User: The target is Cupin: MDAKPVNLTEALASFDDVYSPRIVARMNDYDVRIAHTAGEHVWHVHEDTDEFFLVLDGRFDVALRAADGTESTVELHKGDTFVVPKGVEHKPSSPGGSILMFEPSGTKSTGDRHDGDIPDHVDSTTGHALS
The starting antibody Fv, numbered sequentially along each chain, is: VH: EVQLVQSGAEVKKPGESLKISCKGSGYSSSGFWLGWVRQMPGKGLEWMGIIVIAVSLKRYSPSFQGQVTISADKSITTAYLQWSSLKASDTAMYYCARPVGGFLFLYAHWGQGTLVTVSS VL: DIVMTQTPLSSPVTLGQPASISCRSSQSLLDGLGITDLYWLQQRPGQPPRLLIYEASNRFSGVPDRFSGSGAGTDFTLKISRVEAEDVGVYYCMQGLEEPPTFGGGTKVEIK

The two are predicted to dock like this:
């Protein structure tokens, strides 16, 4: 058994990029990812996959669009978990913090489709190796 | 390695404006977090606020809201603390500090400090 | 705001002897992840603060093992097992549970 534990504090300290997920573990066909959060992400959707969030520090807000176009926002605080169901358009935002995500390997951070231009501070990626 | 280098000591009179700086190096990313901490002569530490340079998002301690302006220049990885009209009570040492990776208050890296003296 | 109270204000210590610093918070510092958001900083004379302990008991990288933190809830202790000359300075506890983060008043460690 060659796997070593990953300390999330140390892992988060190893990079500064905002909205640029790092893969800290893989389980079956899923990634466990971490990211720093600040400012607005982009409206996006994952058509075939759910997305799990756990707030590690600070605050993380997830704006959601219902099928009829109605928008609502879920405010997540440190220790909160939340699942965005597949097919639900959402836009993360944060006054500052960090999150853990659990989603299928190869899932793109900006979704299968997204609204408008990707902000400069948002990294459109399928996840980066830690370090 | 992360380094924070602050601008030099300032001697000012009440009513004057002032802008002090904190330049970071050793970062490889677009995200740059920086907090400001005041230490009045002979006193303890007071958190003033934080800025996320990549998105120009800033938050102030209620005690300092409206008293100072926190700003940044992303192109040179520099944050600023600014007064429009200094008071004698602004005499203090001012530190910048960098939290570790989105842990907003885990200040692992500190600048050397900028002494601001405001006297008639 | 969470009030942080440190005792003693001054701790004169003979070289090689232990020192113990207490910190009390006005409310529990246990967060939603079950982690205690309590930090200890050292400020040597004429120097900026330096992180010693995070999450109540974890030594930061490069901090000598003579420093240890303990406590839970509202009561916390920093211990120096054998005080060295370089340990002279002011020690602060800090809470990171709520914004604004707040500091204790400081404890001066000095050689007698």
């Amino acid at each position: 058994m060659d796997a070593k534990p990953v300390n999330l504090t140390e892992a988060l300290a190893s990079f500064d990029d905002v909205y640029s997920p790092r893969i800290v573990a893989r389980m079956n066909d899923y990634d466990v990812r971490i990211a720093h959060t600040a400012g607005e992400h982009v409206w996006h959707v994952h058509e075939d996959t759910d997305e799990f969030f756990l707030v590690l520090d600070g605050r993380f807000d997830v704006a959601l669009r219902a099928a009829d176009g109605t928008e609502s926002t879920v405010e997540l605080h440190k220790g909160d978990t939340f699942v965005v169901p597949k097919g639900v358009e959402h836009k993360p935002s944060s006054p500052g913090g960090s999150i853990l995500m659990f989603e299928p390997s190869g899932t793109k951070s900006t979704g299968d489709r997204h609204d408008g231009d990707i902000p400069d501070h948002v990294d459109s990626t399928t996840g980066h190796a830690l370090s | 390695e992360v380094q924070l280098v602050q601008s030099g000591a300032e001697v000012k009179k009440p009513g004057e404006s002032l802008k002090i700086s904190c330049k970071g190096s050793g970062y490889s990313s677009s995200g740059f977090w920086l907090g400001w901490v005041r230490q009045m002569p002979g006193k303890g530490l007071e958190w003033m606020g934080i800025i996320v340079i990549a998105v120009s998002l800033k938050r102030y301690s209620p005690s300092f809201q409206g008293q100072v302006t926190i700003s940044a220049d992303k192109s040179i990885t520099t944050a600023y603390l600014q007064w429009s009209s200094l008071k004698a009570s602004d005499t203090a040492m001012y530190y910048c500090a960098r939290p570790v990776g989105g842990f907003l208050f885990l200040y692992a890296h500190w600048g050397q400090g900028t002494l601001v003296t405001v006297s008639s | 705001d969470i009030v942080m109270t440190q005792t003693p204000l001054s701790s004169p210590v003979t070289l090689g002897q232990p020192a113990s610093i207490s910190c009390r918070s006005s409310q529990s510092l246990l967060d939603g992840l079950g982690i205690t958001d309590l930090y200890w900083l050292q400020q040597r004379p004429g120097q900026p603060p330096r992180l010693l302990i995070y999450e109540a008991s974890n030594r930061f990288s490069g901090v000598p093992d003579r420093f240890s933190g303990s406590g839970a809830g509202t009561d916390f202790t920093l211990k120096i097992s054998r005080v060295e000359a370089e340990d002279v300075g002011v020690y602060y506890c800090m809470q990171g549970l709520e914004e604004p983060p707040t500091f204790g008043g400081g404890t001066k460690v000095e050689i007698k």

Expert: Every structure and binding effect discussed here is computed rather than measured.

User: VH G31 grazes target D16, D17 and V18, VH A54 grazes target H121, and VL L33 rests against target L56, K78 and G79. Is combining VH G31→R, VH A54→Y and VL L33→W favourable or unfavourable?

Expert: Strongly unfavourable in the prediction, with no reliable pose. All three side chains grow, so crowding is plausible, but none can be singled out.

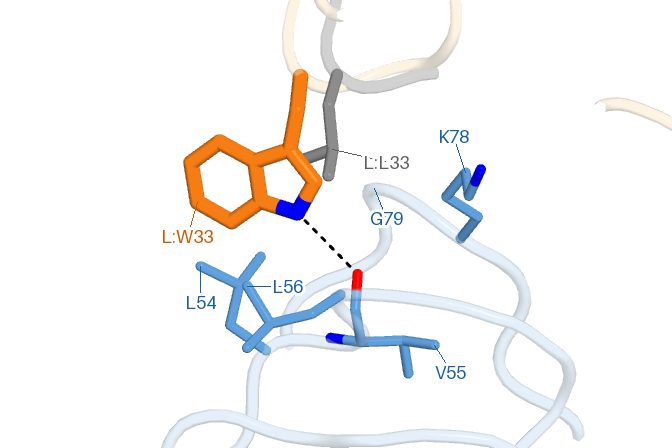
VL L33→W near target L56, K78 and G79, with the old side chain gray, the new orange and target residues blue. In every panel, a dashed line is a polar contact in that particular model; the text counts only contacts that most of the models share.

User: VH V55 sits against target A38 and H121. Does VH V55→S make the binder stick better?

Expert: No, predicted binding is far worse, and no dependable complex emerges. Small, polar serine probably cannot replace valine's nonpolar packing.

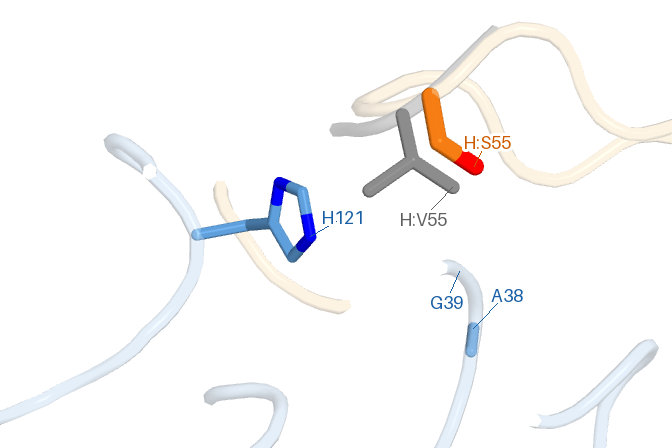
VH V55→S near target A38, G39 and H121.

User: VH S29 hydrogen-bonds to the backbone of target D16 and D17, while VH F103 contacts target T9, L12 and D57. Weaker or stronger: VH S29→R and F103→Y, plus VL L33→I beside target L56?

Expert: Weaker, as modelled. The pose is uncertain, so contacts cannot explain why.

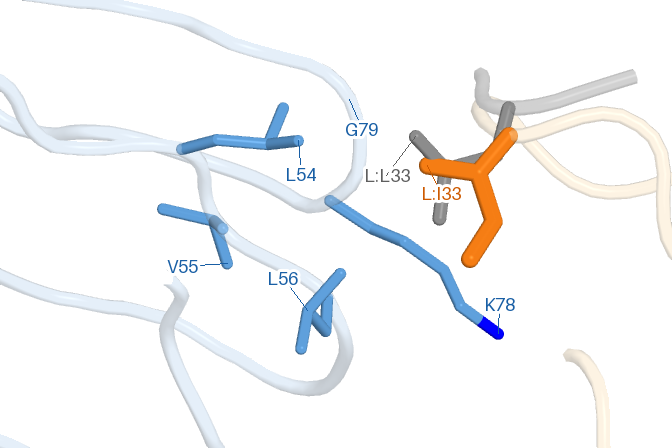
VL L33→I near target L56, K78 and G79.

User: VH V52 touches target A38, and VL D37 forms a salt bridge with target K78. Are VH V52→D and VL D37→E, with VH S29→N beside target D16, likely to make the binder stickier?

Expert: No, it is expected to be much less sticky and has no clear placement. Burying a charge against alanine could contribute.

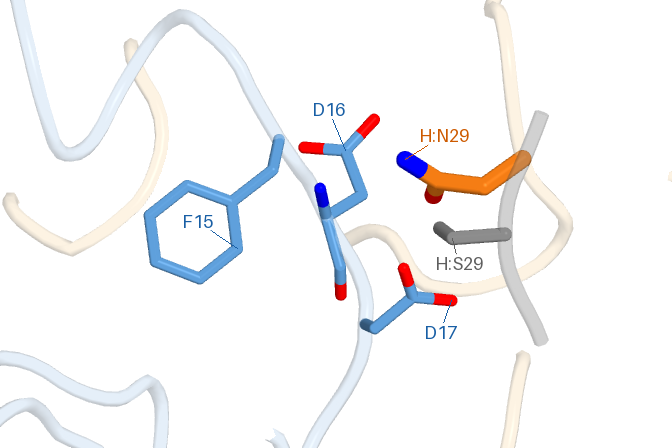
VH S29→N near target F15, D16 and D17.

User: VH S28 brushes target D17, VH L104 contacts target G96 and bonds through its backbone to target D57, and VL D31 pairs with target K78. Would VH S28→N, VH L104→Q and VL D31→Y hurt?

Expert: Yes, they are predicted to hurt badly, leaving the pose unresolved. Removing the salt bridge to lysine is one possible cause.

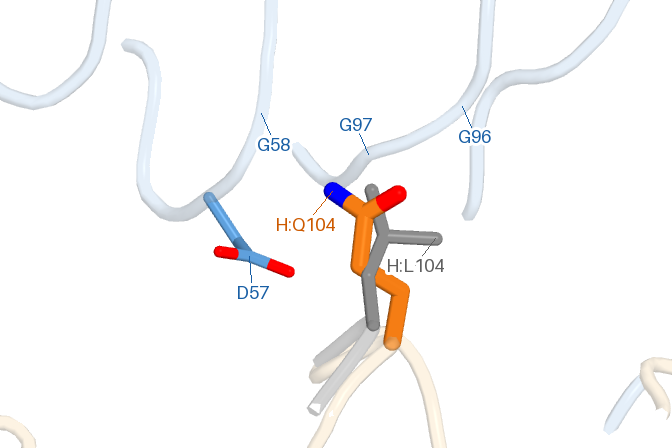
VH L104→Q near target D57 and G96.

User: VH S30 skims target D17, VH F32 has no steady contact, and VH L57 leans on target P95. Is binding better or worse with VH S30→N, F32→G and L57→I?

Expert: Better; predicted binding improves, and this becomes the working design. VH N30 makes a backbone-to-backbone hydrogen bond with target V18, VH G32 grazes target D16, and VH I57 lightly touches target A38, G39, S94 and P95. Glycine's flexibility may help CDR-H1 settle, though the trial isolates no substitution.

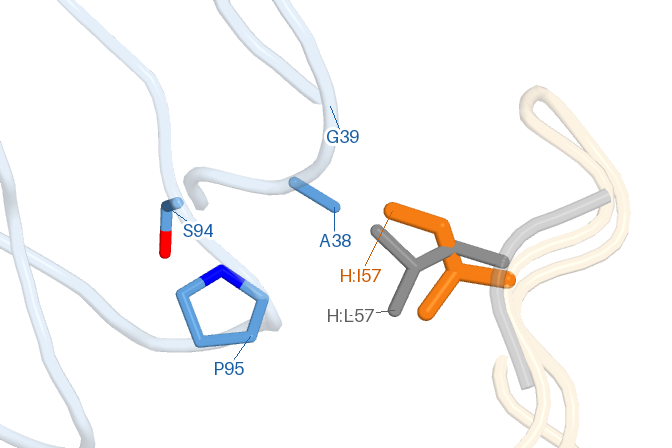
VH L57→I near target A38, G39, S94 and P95.

User: VH G31 brushes target D16 and D17, VH R59 hydrogen-bonds to target P95's backbone, and VH L104 still meets target D57 and G96. State whether combining VH G31→R, R59→E and L104→H is favourable.

Expert: Unfavourable, by prediction. VH R31 bonds to target D120's backbone and VH H104 adds a bond to target D57, but VH E59 only skims target P95. VH N30 and W33 also lose their hold on target V18, and these losses may outweigh the gains.

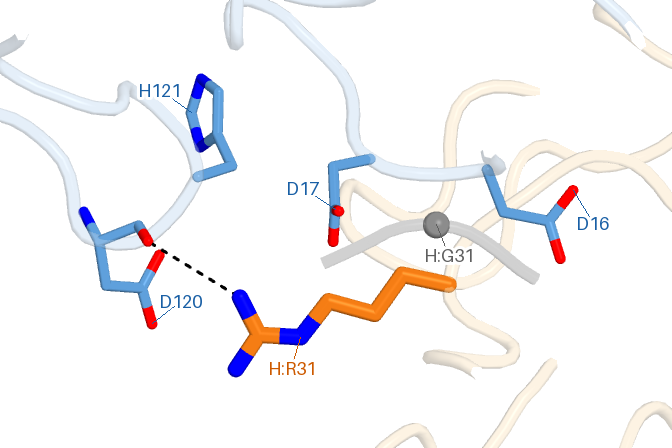
VH G31→R near target D16, D17, D120 and H121.

User: Does VH V52→I, where valine meets target A38, improve binding?

Expert: No, computed binding stays roughly level, so valine remains. Isoleucine touches the same alanine, its extra carbon apparently adding little.

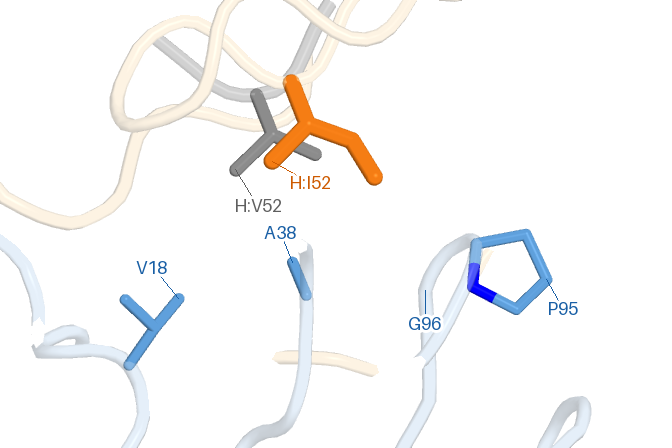
VH V52→I near target V18, A38, P95 and G96.

User: VH G101 grazes target T9, L12, A13 and H36, and VL Y54 touches target T9 and hydrogen-bonds to target E10. Weaker or stronger: VH G101→R and VL Y54→W, plus VL L33→F beside target L56?

Expert: Much weaker in the prediction, without a trustworthy pose. There may be too little room for the added bulk.

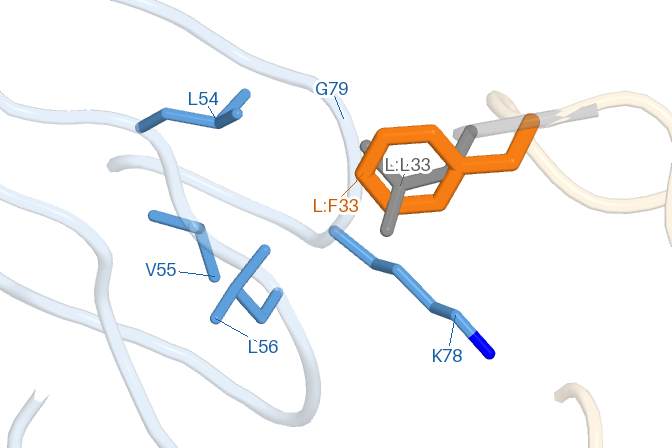
VL L33→F near target L56, K78 and G79.

User: VH F103 lies against target T9, L12 and D57, its backbone bonding to that aspartate. Is VH F103→L likely to be stickier?

Expert: Yes, it is modelled as stickier and joins the working design. Leucine nestles against target L12, and the VH G32 backbone gains a hydrogen bond to target D16. A smaller hydrophobic side chain may let neighbouring loops seat better.

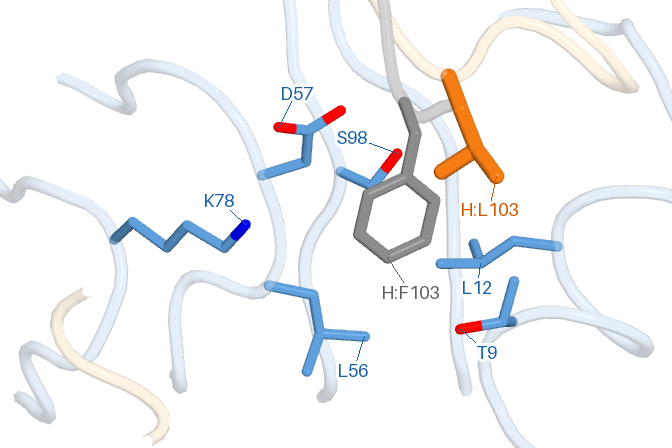
VH F103→L near target T9, L12 and D57.

User: VH V100 contacts target A13, VL D31 salt-bridges target K78, and VL E55 hydrogen-bonds to target T9. Would VH V100→M, VL D31→W and VL E55→T hurt?

Expert: Yes, predicted binding drops. VH M100 keeps the alanine contact and VL W31 covers target L56, K78 and G79, but both acids' polar links disappear. VH G32 and W33 lose bonds to target D16, and VH W33 loses its packing with target V18. The new packing seemingly cannot compensate.

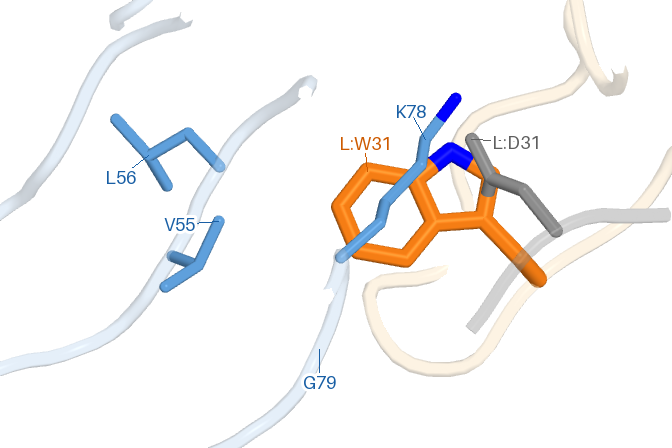
VL D31→W near target L56, K78 and G79.

User: VH V52 and V100 meet target A38 and A13 respectively, while VH L106 hardly reaches target T9. With VH V52→I, V100→A and L106→Y, is binding better or worse?

Expert: Better, as computed, and all three enter the working design. VH I52 and A100 keep their partners, and VH Y106 presses against target T9. VH V55 gains packing with target G39, while VH I57 loses it with target P95. Since VH V52→I alone looks neutral, the other two may matter more.

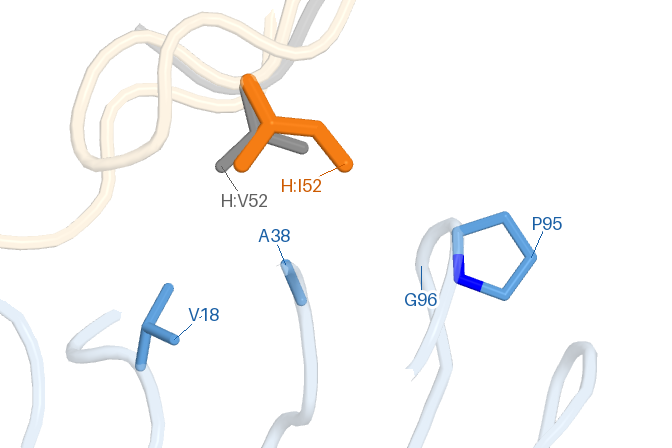
VH V52→I near target V18, A38, P95 and G96.

User: VH S28 now hydrogen-bonds to target D17, and VL Y54 skims target T9 and E10. Are VH S28→A and VL Y54→R, with VL L33→W beside target L56, favourable or unfavourable?

Expert: Very unfavourable, by prediction, with no credible pose. Losing serine's hydroxyl or forcing in tryptophan could contribute.

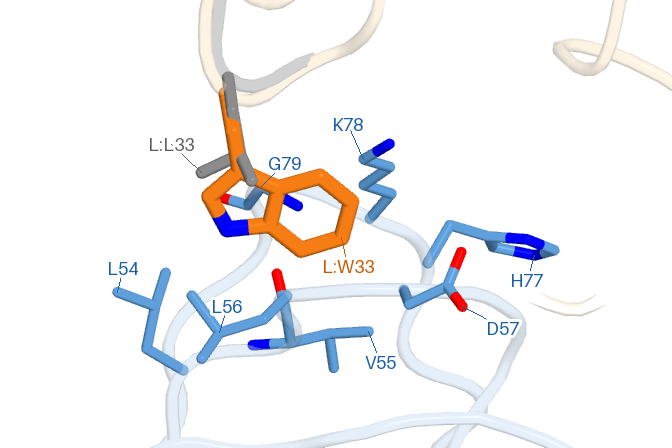
VL L33→W near target L56, K78 and G79, with the variant laid onto the earlier design's pose.

User: VH G31 grazes target D16 through V18, VH V55 contacts target A38, G39 and H121, and VL E55 bonds to target T9. Do VH G31→N, VH V55→L and VL E55→K improve sticking?

Expert: No, modelled binding falls sharply, and the placement is unclear. Crowding or the charge reversal might be responsible.

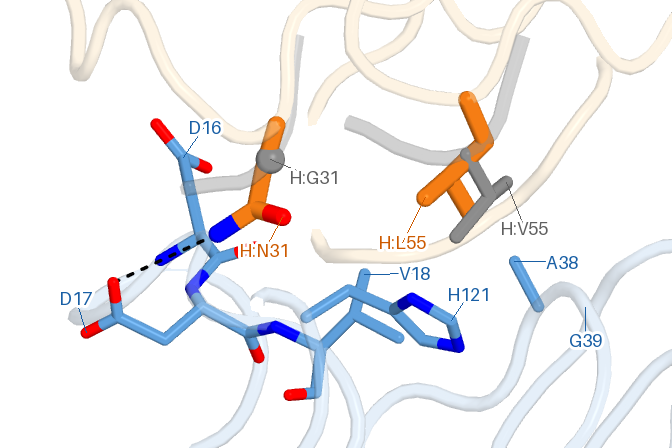
VH V55→L and G31→N near target D16, D17, V18, A38, G39 and H121.

User: Weaker or stronger: VH S28→I, replacing the serine bonded to target D17?

Expert: Far weaker, as predicted. Isoleucine merely brushes target D16, VH G32 loses its bond to that residue, and VH W33 loses packing with target H36. The hydroxyl probably helps anchor CDR-H1.

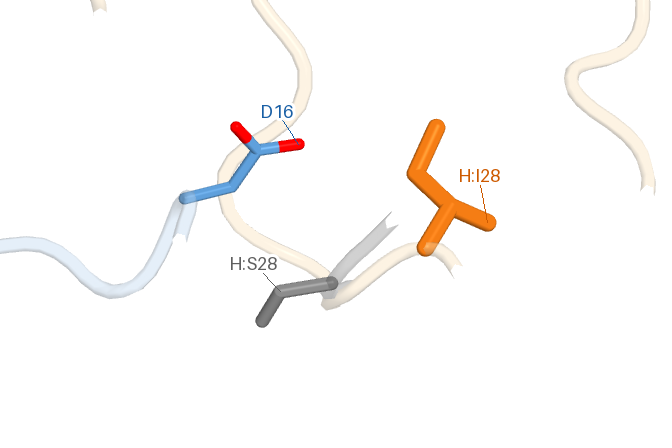
VH S28→I near target D16, with the old binder laid onto the new pose.

User: Which design is best overall?

Expert: The working design with VH S30→N, F32→G, V52→I, L57→I, V100→A, F103→L and L106→Y, predicted to bind far better than the start: VH: EVQLVQSGAEVKKPGESLKISCKGSGYSSNGGWLGWVRQMPGKGLEWMGIIIIAVSIKRYSPSFQGQVTISADKSITTAYLQWSSLKASDTAMYYCARPAGGLLFYYAHWGQGTLVTVSS VL: DIVMTQTPLSSPVTLGQPASISCRSSQSLLDGLGITDLYWLQQRPGQPPRLLIYEASNRFSGVPDRFSGSGAGTDFTLKISRVEAEDVGVYYCMQGLEEPPTFGGGTKVEIK

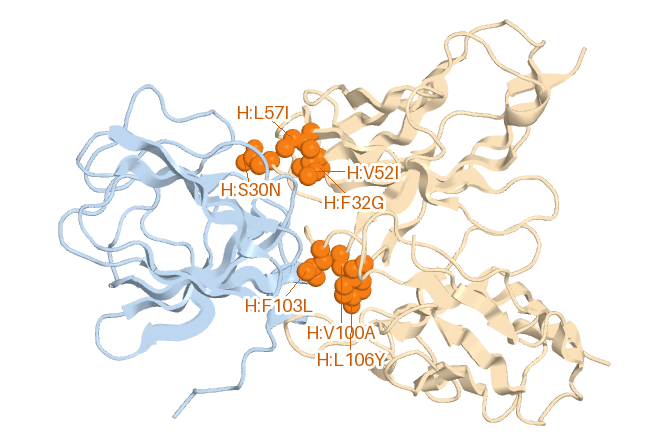
The final complex, with the target pale blue, the binder pale orange and changed side chains as orange spheres.

User: What does this target want from a binder?

Expert: The predictions favour hydrogen bonds to the target's D16–V18 loop from VH S28, VH W33 and the backbones of VH N30 and G32. They favour complementary charges, with VH R98 facing target D16 and VL D31 and D37 facing target K78.

Modest hydrophobic side chains suit VH 52 and 55 at target A38, VH 100 and 103 at the target's L12–A13 helix, and VL 33 at target L56. VH Y106 and VL E55 engage target T9, while the CDR-H3 backbone bonds to target A13, H36 and D57.

The clearest things to avoid are serine at VH 55 and isoleucine at VH 28. Enlarging VH G31, replacing VL L33 or removing those VL acids also looks risky, though that evidence comes only from combined substitutions.